# Substitutions in a nanobody designed against a carboxymuconolactone decarboxylase family protein

The target is a bacterial protein of the carboxymuconolactone decarboxylase family. The site is largely helical and bordered by loops.

Target sequence: MIPKRYQQMHQQHPELMQAYEAFGKAAKEAGPLSPREVALVKLAISLGSGLEGAAHSHCRKALEAGCTPDDLRHVALVSAPTIGFPTMMRARSWVEDVIAKASPADPA

Starting nanobody (VHH): QVQLVESGGGLVQAGGSLRLACIASGRGLEDYFLAWFRQAPGKEREFVAAIGSEGGTTYYGESVKGRFTISRDNAKNTVYLQMNRLKPEDTAVYFCAAIWLGAVNRRSPSSVNFWGQGTQVTVSS

Here is the predicted structure of the unmutated complex.
Amino acid sequence: MIPKRYQQMHQQHPELMQAYEAFGKAAKEAGPLSPREVALVKLAISLGSGLEGAAHSHCRKALEAGCTPDDLRHVALVSAPTIGFPTMMRARSWVEDVIAKASPADPA
Amino acid sequence: QVQLVESGGGLVQAGGSLRLACIASGRGLEDYFLAWFRQAPGKEREFVAAIGSEGGTTYYGESVKGRFTISRDNAKNTVYLQMNRLKPEDTAVYFCAAIWLGAVNRRSPSSVNFWGQGTQVTVSS
């Protein structure tokens, strides 16, 4: 579910939110990266910026774009030399928040 | 727990249009594709269409591509299936479904986490 605050922004400031979404679309389309590649980059930026809600959202968007749970885990792990090991561990926890949802195949 | 309730089924003449709705409720809806499957008498459930949560990614079955459009209103927790140029072979019970975003095979009934009760669509020749 899209967060309530985001939906309220659309209701209260429709022109601003239309411009914001158009900016996002233009950025996504500005170069040759595939939707999968764009999703992984945006996830990495959110993990490095320390924004938990954005990290959760970009995990979901990456899965929608065809990224696997292991792709998402690797993004968190590969970040450690750049953002530091403790920061990577926090980022990893946010990735696992999304991935740890129940699978329909989990055995009893 | 996710609950899914379909509506909008009915009888329509070939060439006509119908719009199905599915109202989703429960926790964690943002973690699922919302999808439509259908089951004709004596046949297995067939994937029709799916839509992601925040990114809006869509998938369509080959038999409906170009004729059906799936959309999702996250403010209302509702997914719609607009069915145009209906054919008698589209006659089936249509089921709303929720499929975890990380599922390996998103088009398989075996990947579905939650099913709706179904709504009948009948297309007369």

Numbering is sequential along each chain and follows no antibody scheme. Initially, the binder's CDR2 hydrogen-bonds to target Glu64, CDR3 lies against target Arg60, Leu63 and Glu64, and CDR1 reaches target Met1. Every structure and outcome here is a computed view of the interface, not a laboratory measurement. Each trial modifies the best design so far, called the parent sequence.

## 1. Thr57 to Val and Leu101 to Met

The variant combining Thr57 to Val and Leu101 to Met has far lower predicted affinity than the parent sequence. In the parent, binder Thr57 touches and hydrogen-bonds to target Glu64, while binder Leu101 rests against target Arg60, Leu63 and Glu64. The variant cannot be placed reliably, and either substitution could be responsible.

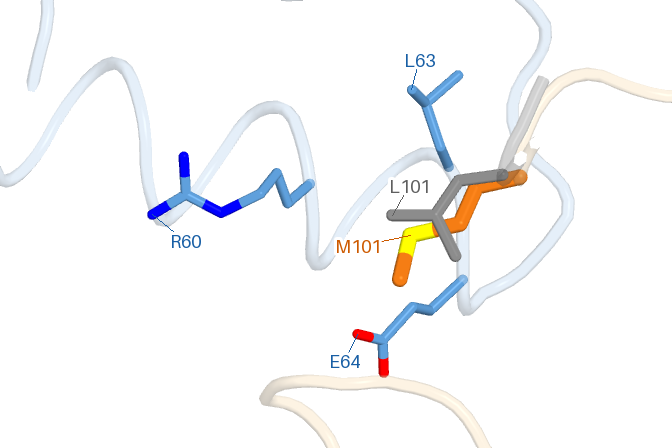
Binder Leu101 to Met, with the old side chain gray, the new one orange, and target Arg60, Leu63 and Glu64 blue. Throughout, dashed lines are the polar contacts of just the one model drawn; the text goes by what most predictions agree on, which may be fewer bonds.

## 2. Phe33 to Tyr and Gly52 to Arg

In the Phe33 to Tyr, Gly52 to Arg variant, the modelled interaction is greatly weakened. Binder Phe33 originally packs against target Glu64, which binder Gly52 only grazes. An added hydroxyl and a long side chain may crowd this spot despite arginine's complementary charge, but no dependable pose emerges to show it.

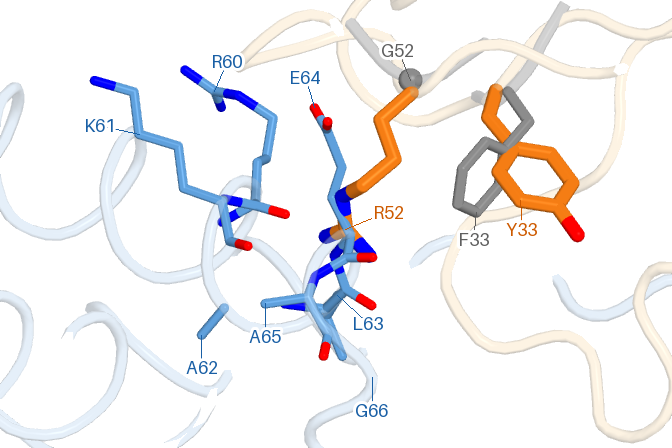
Phe33 to Tyr and Gly52 to Arg, overlaid on the parent pose beside target Arg60 through Gly66.

## 3. Asp31 to Asn and Leu101 to Ile

With Asp31 to Asn and Leu101 to Ile, predicted binding deteriorates versus the parent sequence. Binder Asp31 makes only glancing contact with target Arg60 and Lys101, and the variant's placement is uncertain. Losing a negative charge near these basic residues could matter, as could isoleucine's different branching against the target helix.

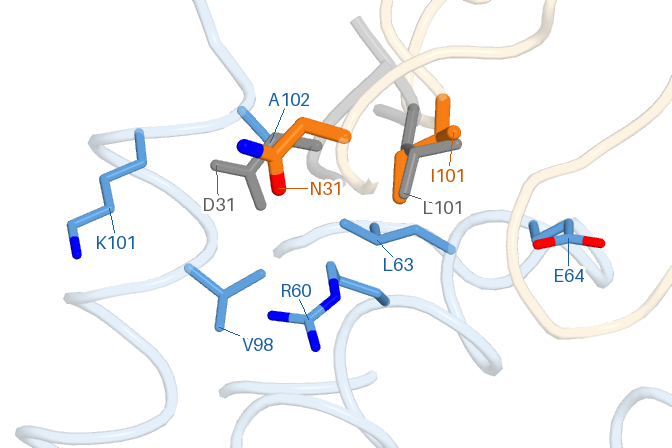
Leu101 to Ile and Asp31 to Asn, with target Arg60, Leu63, Glu64 and Lys101.

## 4. Asp31 to Thr and Gly102 to Met

The variant carrying Asp31 to Thr and Gly102 to Met has lower predicted affinity than the parent sequence. Binder Gly102 skims target Leu63 and Pro69, where methionine may lack room. Without a reliable pose, this cannot be separated from the loss of the binder's aspartate.

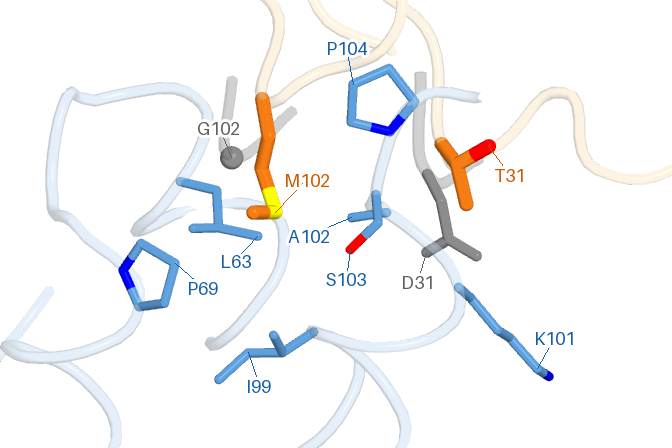
Gly102 to Met and Asp31 to Thr, with target Leu63, Pro69, Ile99 and Lys101.

## 5. Asp31 to Tyr and Val104 to Arg

In the Asp31 to Tyr, Val104 to Arg variant, the predicted interaction is strengthened. Where aspartate hardly reached the target, binder Tyr31 hydrogen-bonds to target Arg60 and packs against Arg60, Val98 and Lys101. An aromatic ring suits valine and the aliphatic stems of basic residues. Binder position 104 makes no persistent contact before or after, so tyrosine is the likelier contributor, although it is not tested alone. Both substitutions are carried forward.

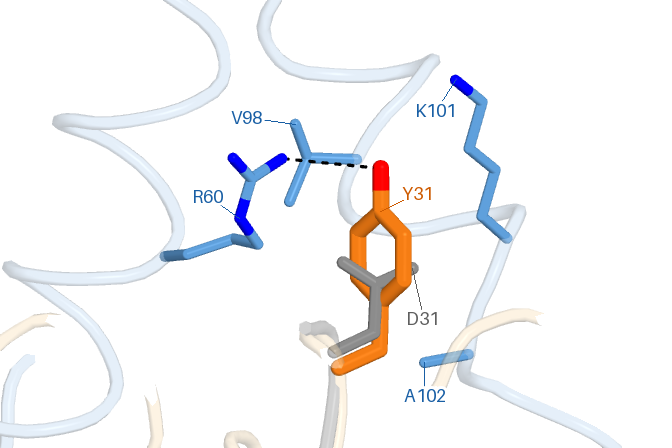
Asp31 to Tyr, with target Arg60, Val98, Lys101 and Ala102.

## 6. Leu101 to Asp

With Leu101 to Asp, predicted binding deteriorates sharply versus the parent sequence. Leucine's packing against target Arg60, Leu63 and Glu64 gives way to an ill-defined complex. A short carboxylate probably cannot replace that nonpolar surface and may repel Glu64.

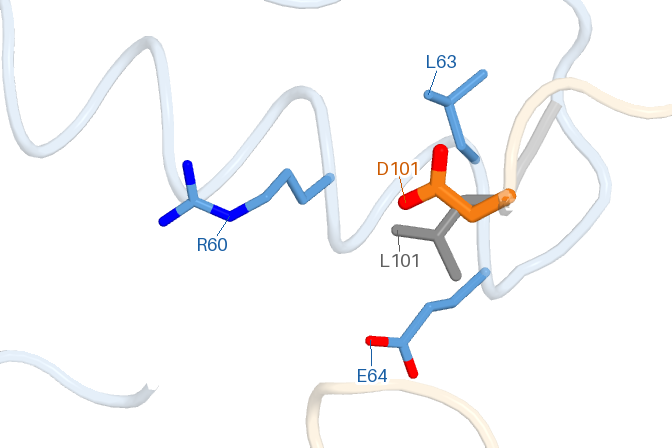
Leu101 to Asp, overlaid on the parent pose beside target Arg60, Leu63 and Glu64.

## 7. Phe33 to Tyr and Gly102 to Asp

The variant pairing Phe33 to Tyr with Gly102 to Asp has far lower predicted affinity than the parent sequence. It adds a hydroxyl near target Glu64 and a charge near target Leu63 and Pro69, and adopts no trustworthy pose. Binder Tyr33 is shared with trial 2, which makes it suspect, but neither trial isolates it.

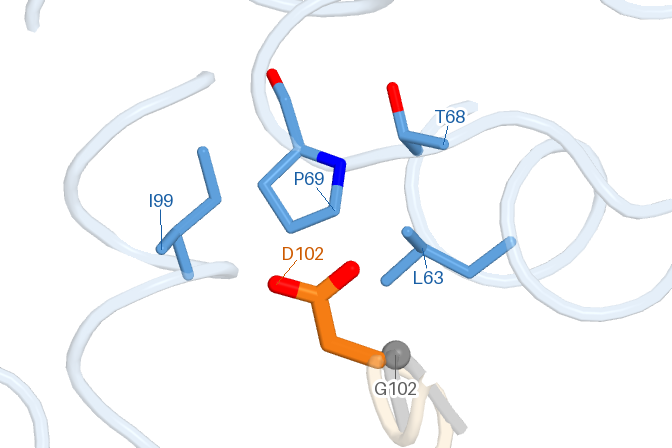
Gly102 to Asp, overlaid on the parent pose beside target Leu63, Thr68, Pro69 and Ile99.

## 8. Tyr31 to Met and Gly55 to His

In the Tyr31 to Met, Gly55 to His variant, the computed interaction is weakened. Binder Met31 still touches target Arg60 and Val98 and reaches Ala102, but lacks tyrosine's hydrogen bond and its contact with target Lys101. Binder His55 keeps the backbone hydrogen bond to target Glu64 and adds packing against Lys61. Losing tyrosine may outweigh that addition, or the CDR2 loop may need glycine's flexibility.

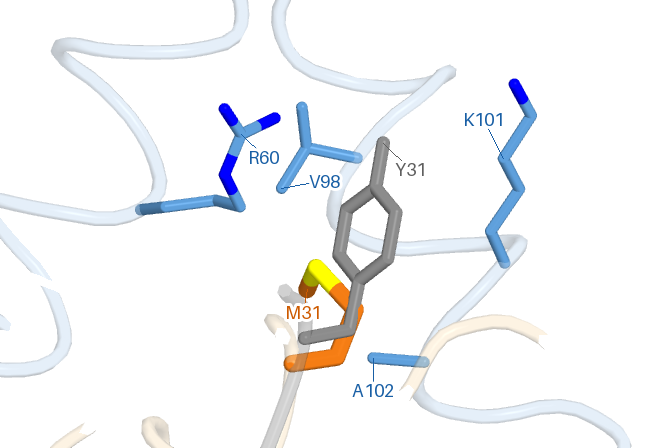
Tyr31 to Met, with target Arg60, Val98, Lys101 and Ala102.

## 9. Leu101 to Phe

With Leu101 to Phe, predicted binding deteriorates severely versus the parent sequence. The variant has no well-defined placement. Hydrophobicity alone appears insufficient against target Arg60, Leu63 and Glu64, where a rigid ring may fit less well than leucine.

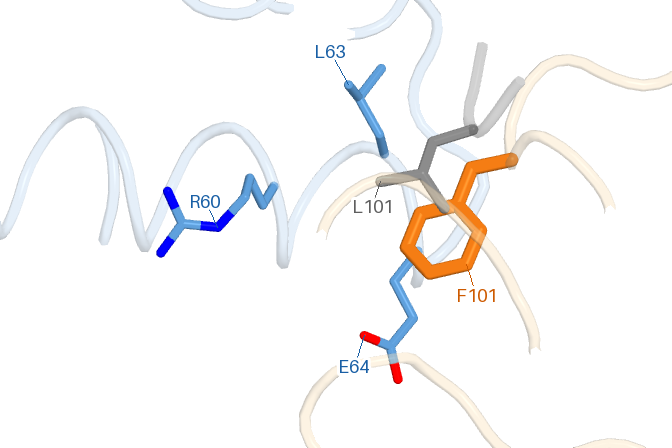
Leu101 to Phe, with target Arg60, Leu63 and Glu64.

## 10. Phe33 to Leu

The Phe33 to Leu variant has higher predicted affinity than the parent sequence. Leucine retains the contact with target Glu64. Binder Thr57 gains packing against target Ala65 and binder Ala75 a backbone hydrogen bond to target Gln7, while binder Glu30 and Trp100 lose contact with target Met1 and Ile99, respectively. The smaller side chain may let the loops settle better, even though binder Glu54 now approaches the like-charged target Glu64. The substitution is retained.

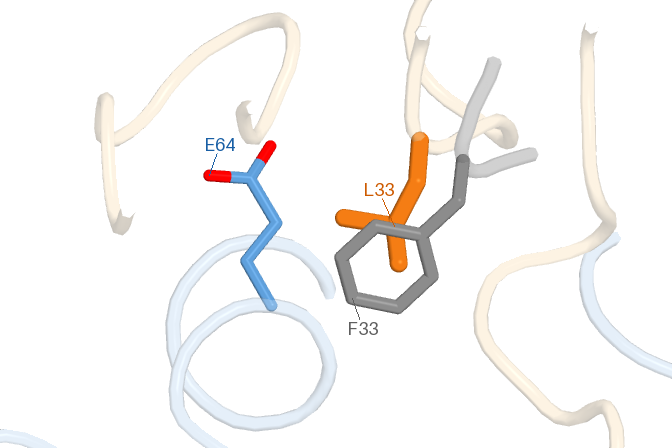
Phe33 to Leu, with target Glu64.

## 11. Ser53 to Ile and Leu101 to Phe

In the Ser53 to Ile, Leu101 to Phe variant, the modelled interaction is greatly weakened. Binder Ile53 keeps the backbone hydrogen bond to target Glu64 and adds packing there and on Arg60. Binder Phe101 stays on target Arg60 but leaves Leu63 and Glu64 for Val98, Lys101 and Ala102. It appears to displace binder Tyr31, which loses its hydrogen bond and part of its packing. Trial 9 suggests that phenylalanine alone could explain the result.

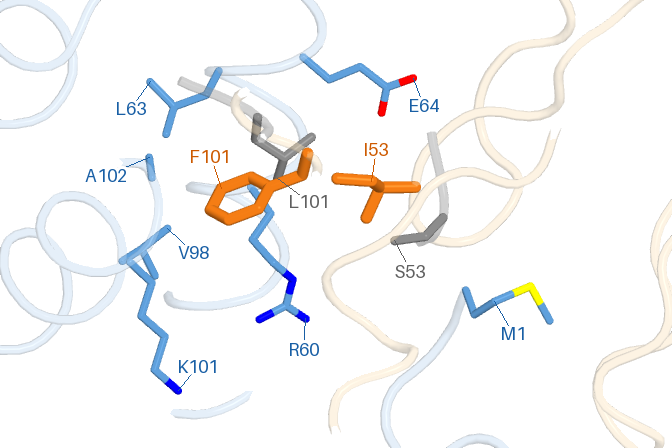
Leu101 to Phe and Ser53 to Ile, with target Arg60, Leu63, Glu64, Val98 and Ala102.

## 12. Trp100 to Tyr and Arg107 to Gly

With Trp100 to Tyr and Arg107 to Gly, predicted binding improves over the parent sequence. Tyrosine lies against target Ala102 and Pro104 as tryptophan did, and binder position 107 has no lasting contact in either form. Binder Leu33 and Glu54 lose packing against target Glu64 and Ser57, respectively. The contacts do not explain the gain. Both substitutions enter the parent sequence.

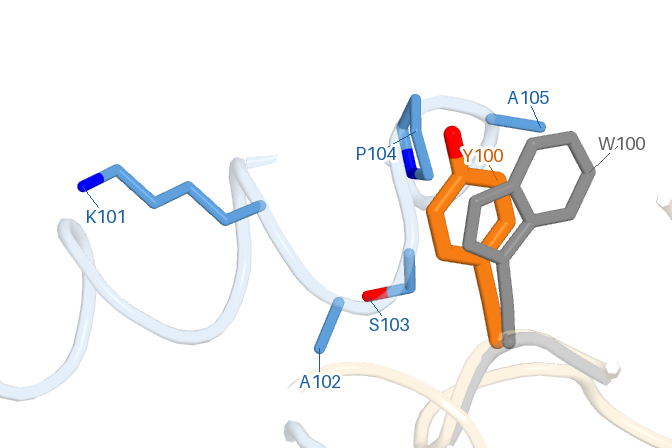
Trp100 to Tyr, with target Lys101 through Ala105.

## 13. Ser53 to Gly and Gly102 to Pro

The variant with Ser53 to Gly and Gly102 to Pro has far lower predicted affinity than the parent sequence. In the parent, binder Ser53 hydrogen-bonds to target Met1 and Glu64, and binder Gly102 pairs backbone to backbone with target Ala102. Proline restricts the backbone and lacks an amide hydrogen, while glycine removes serine's hydroxyl. Either could disrupt these bonds, but the variant's pose is unresolved.

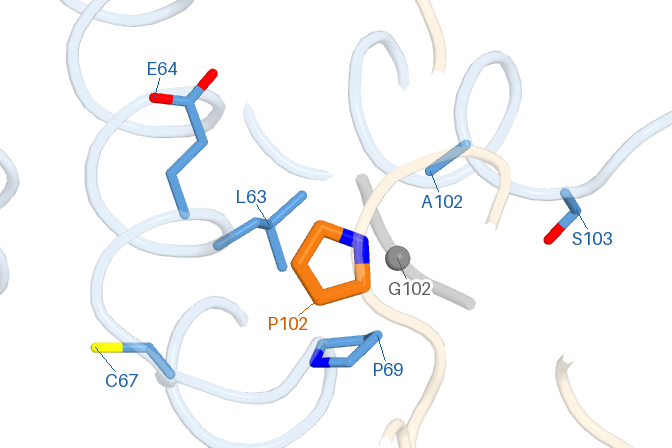
Gly102 to Pro, with target Leu63, Pro69, Ala102 and Ser103.

## 14. Leu101 to Val

In the Leu101 to Val variant, the predicted interaction is greatly weakened. Valine touches target Arg60 and Glu64 but loses Leu63 and the backbone hydrogen bond to Ala102. The pose shifts, and although binder Glu54 gains a salt bridge to target Lys61, binder Tyr31 loses its hydrogen bond to target Arg60. Leucine's reach may therefore help hold neighboring loops in register.

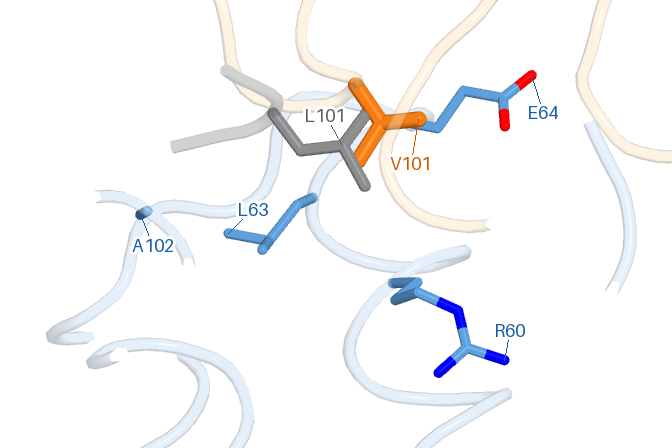
Leu101 to Val, with target Arg60, Leu63, Glu64 and Ala102.

## 15. Thr57 to Tyr and Tyr100 to Trp

With Thr57 to Tyr and Tyr100 to Trp, predicted binding deteriorates versus the parent sequence. Both larger residues add contacts: binder Tyr57 reaches target Pro35, and binder Trp100 touches target Ser103 and hydrogen-bonds to the Ala102 backbone. However, binder Gly56 loses its backbone hydrogen bond to target Glu64. A disturbed CDR2 may outweigh the additions, though neither substitution is isolated.

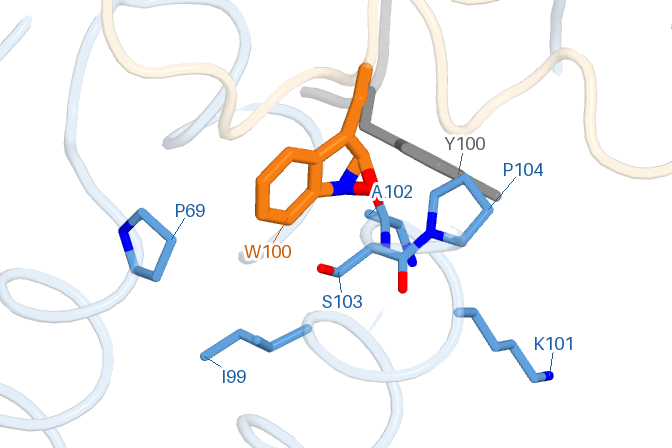
Tyr100 to Trp, with target Ala102, Ser103 and Pro104.

## 16. Leu101 to Ala

The Leu101 to Ala variant has far lower predicted affinity than the parent sequence. Alanine still meets target Leu63 and Glu64 but loses Arg60 and the backbone pairing with Ala102. Hydrogen bonds from binder Tyr31 and Gly56 also disappear, suggesting that underfilling this position unsettles the wider interface.

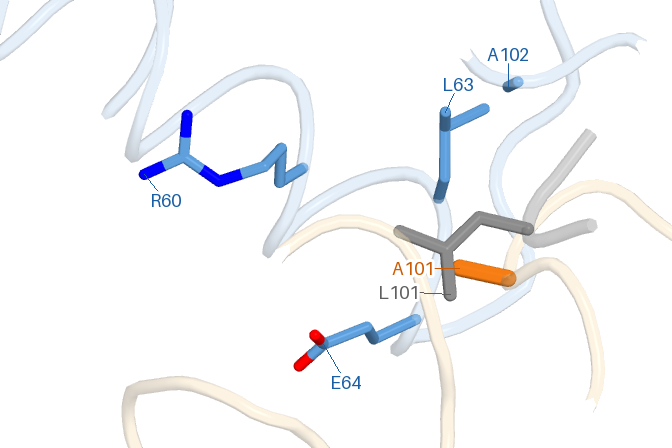
Leu101 to Ala, with target Arg60, Leu63, Glu64 and Ala102.

## 17. Glu30 to Tyr and Asn113 to His

In the Glu30 to Tyr, Asn113 to His variant, the modelled interaction is strengthened. Whereas glutamate packs only against target Arg60, tyrosine also covers Met1, Ile2 and Pro3, a nonpolar stretch suited to its ring. Binder Leu33 regains contact with target Glu64. Binder position 113 forms no stable contact either way, so tyrosine is the more plausible, though unproven, cause. Both substitutions are kept.

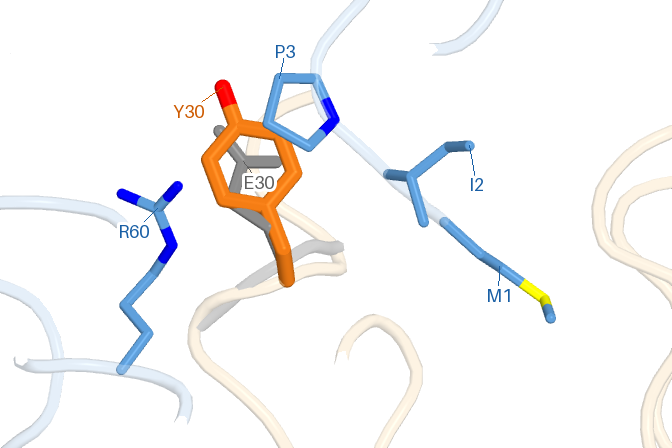
Glu30 to Tyr, with target Met1, Ile2, Pro3 and Arg60.

## Final design and interface preferences

The trial 17 variant is the best overall, with far stronger predicted binding than the start. It carries Glu30 to Tyr, Asp31 to Tyr, Phe33 to Leu, Trp100 to Tyr, Val104 to Arg, Arg107 to Gly and Asn113 to His.

Final sequence: QVQLVESGGGLVQAGGSLRLACIASGRGLYYYLLAWFRQAPGKEREFVAAIGSEGGTTYYGESVKGRFTISRDNAKNTVYLQMNRLKPEDTAVYFCAAIYLGARNRGSPSSVHFWGQGTQVTVSS

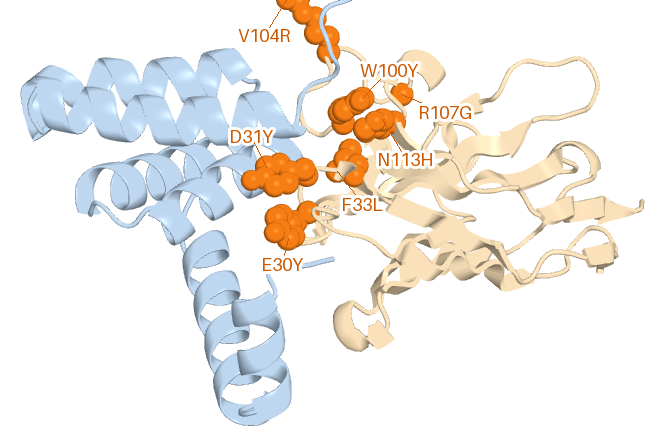
The final complex, with the target pale blue, the binder pale orange and side chains that differ from the start as orange spheres.

The predictions most clearly favor leucine at binder position 101, against target Arg60, Leu63 and Glu64. They also favor a compact CDR2, with binder residues 53 to 56 making backbone hydrogen bonds to target Glu64, and leucine over phenylalanine at nearby binder position 33. Paired substitutions suggest tyrosine at binder position 30 for the target's nonpolar N terminus, at 31 for target Arg60 and Val98, and, less clearly, at 100 for target Ala102 and Pro104.

The predictions disfavor shorter, acidic or aromatic replacements for binder Leu101. More tentatively, they argue against tyrosine at binder position 33 and against replacing binder Ser53, Thr57 or the glycines at 52, 55 and 102. Added bulk appears useful only where it preserves the hydrogen bonds to target Arg60 and Glu64.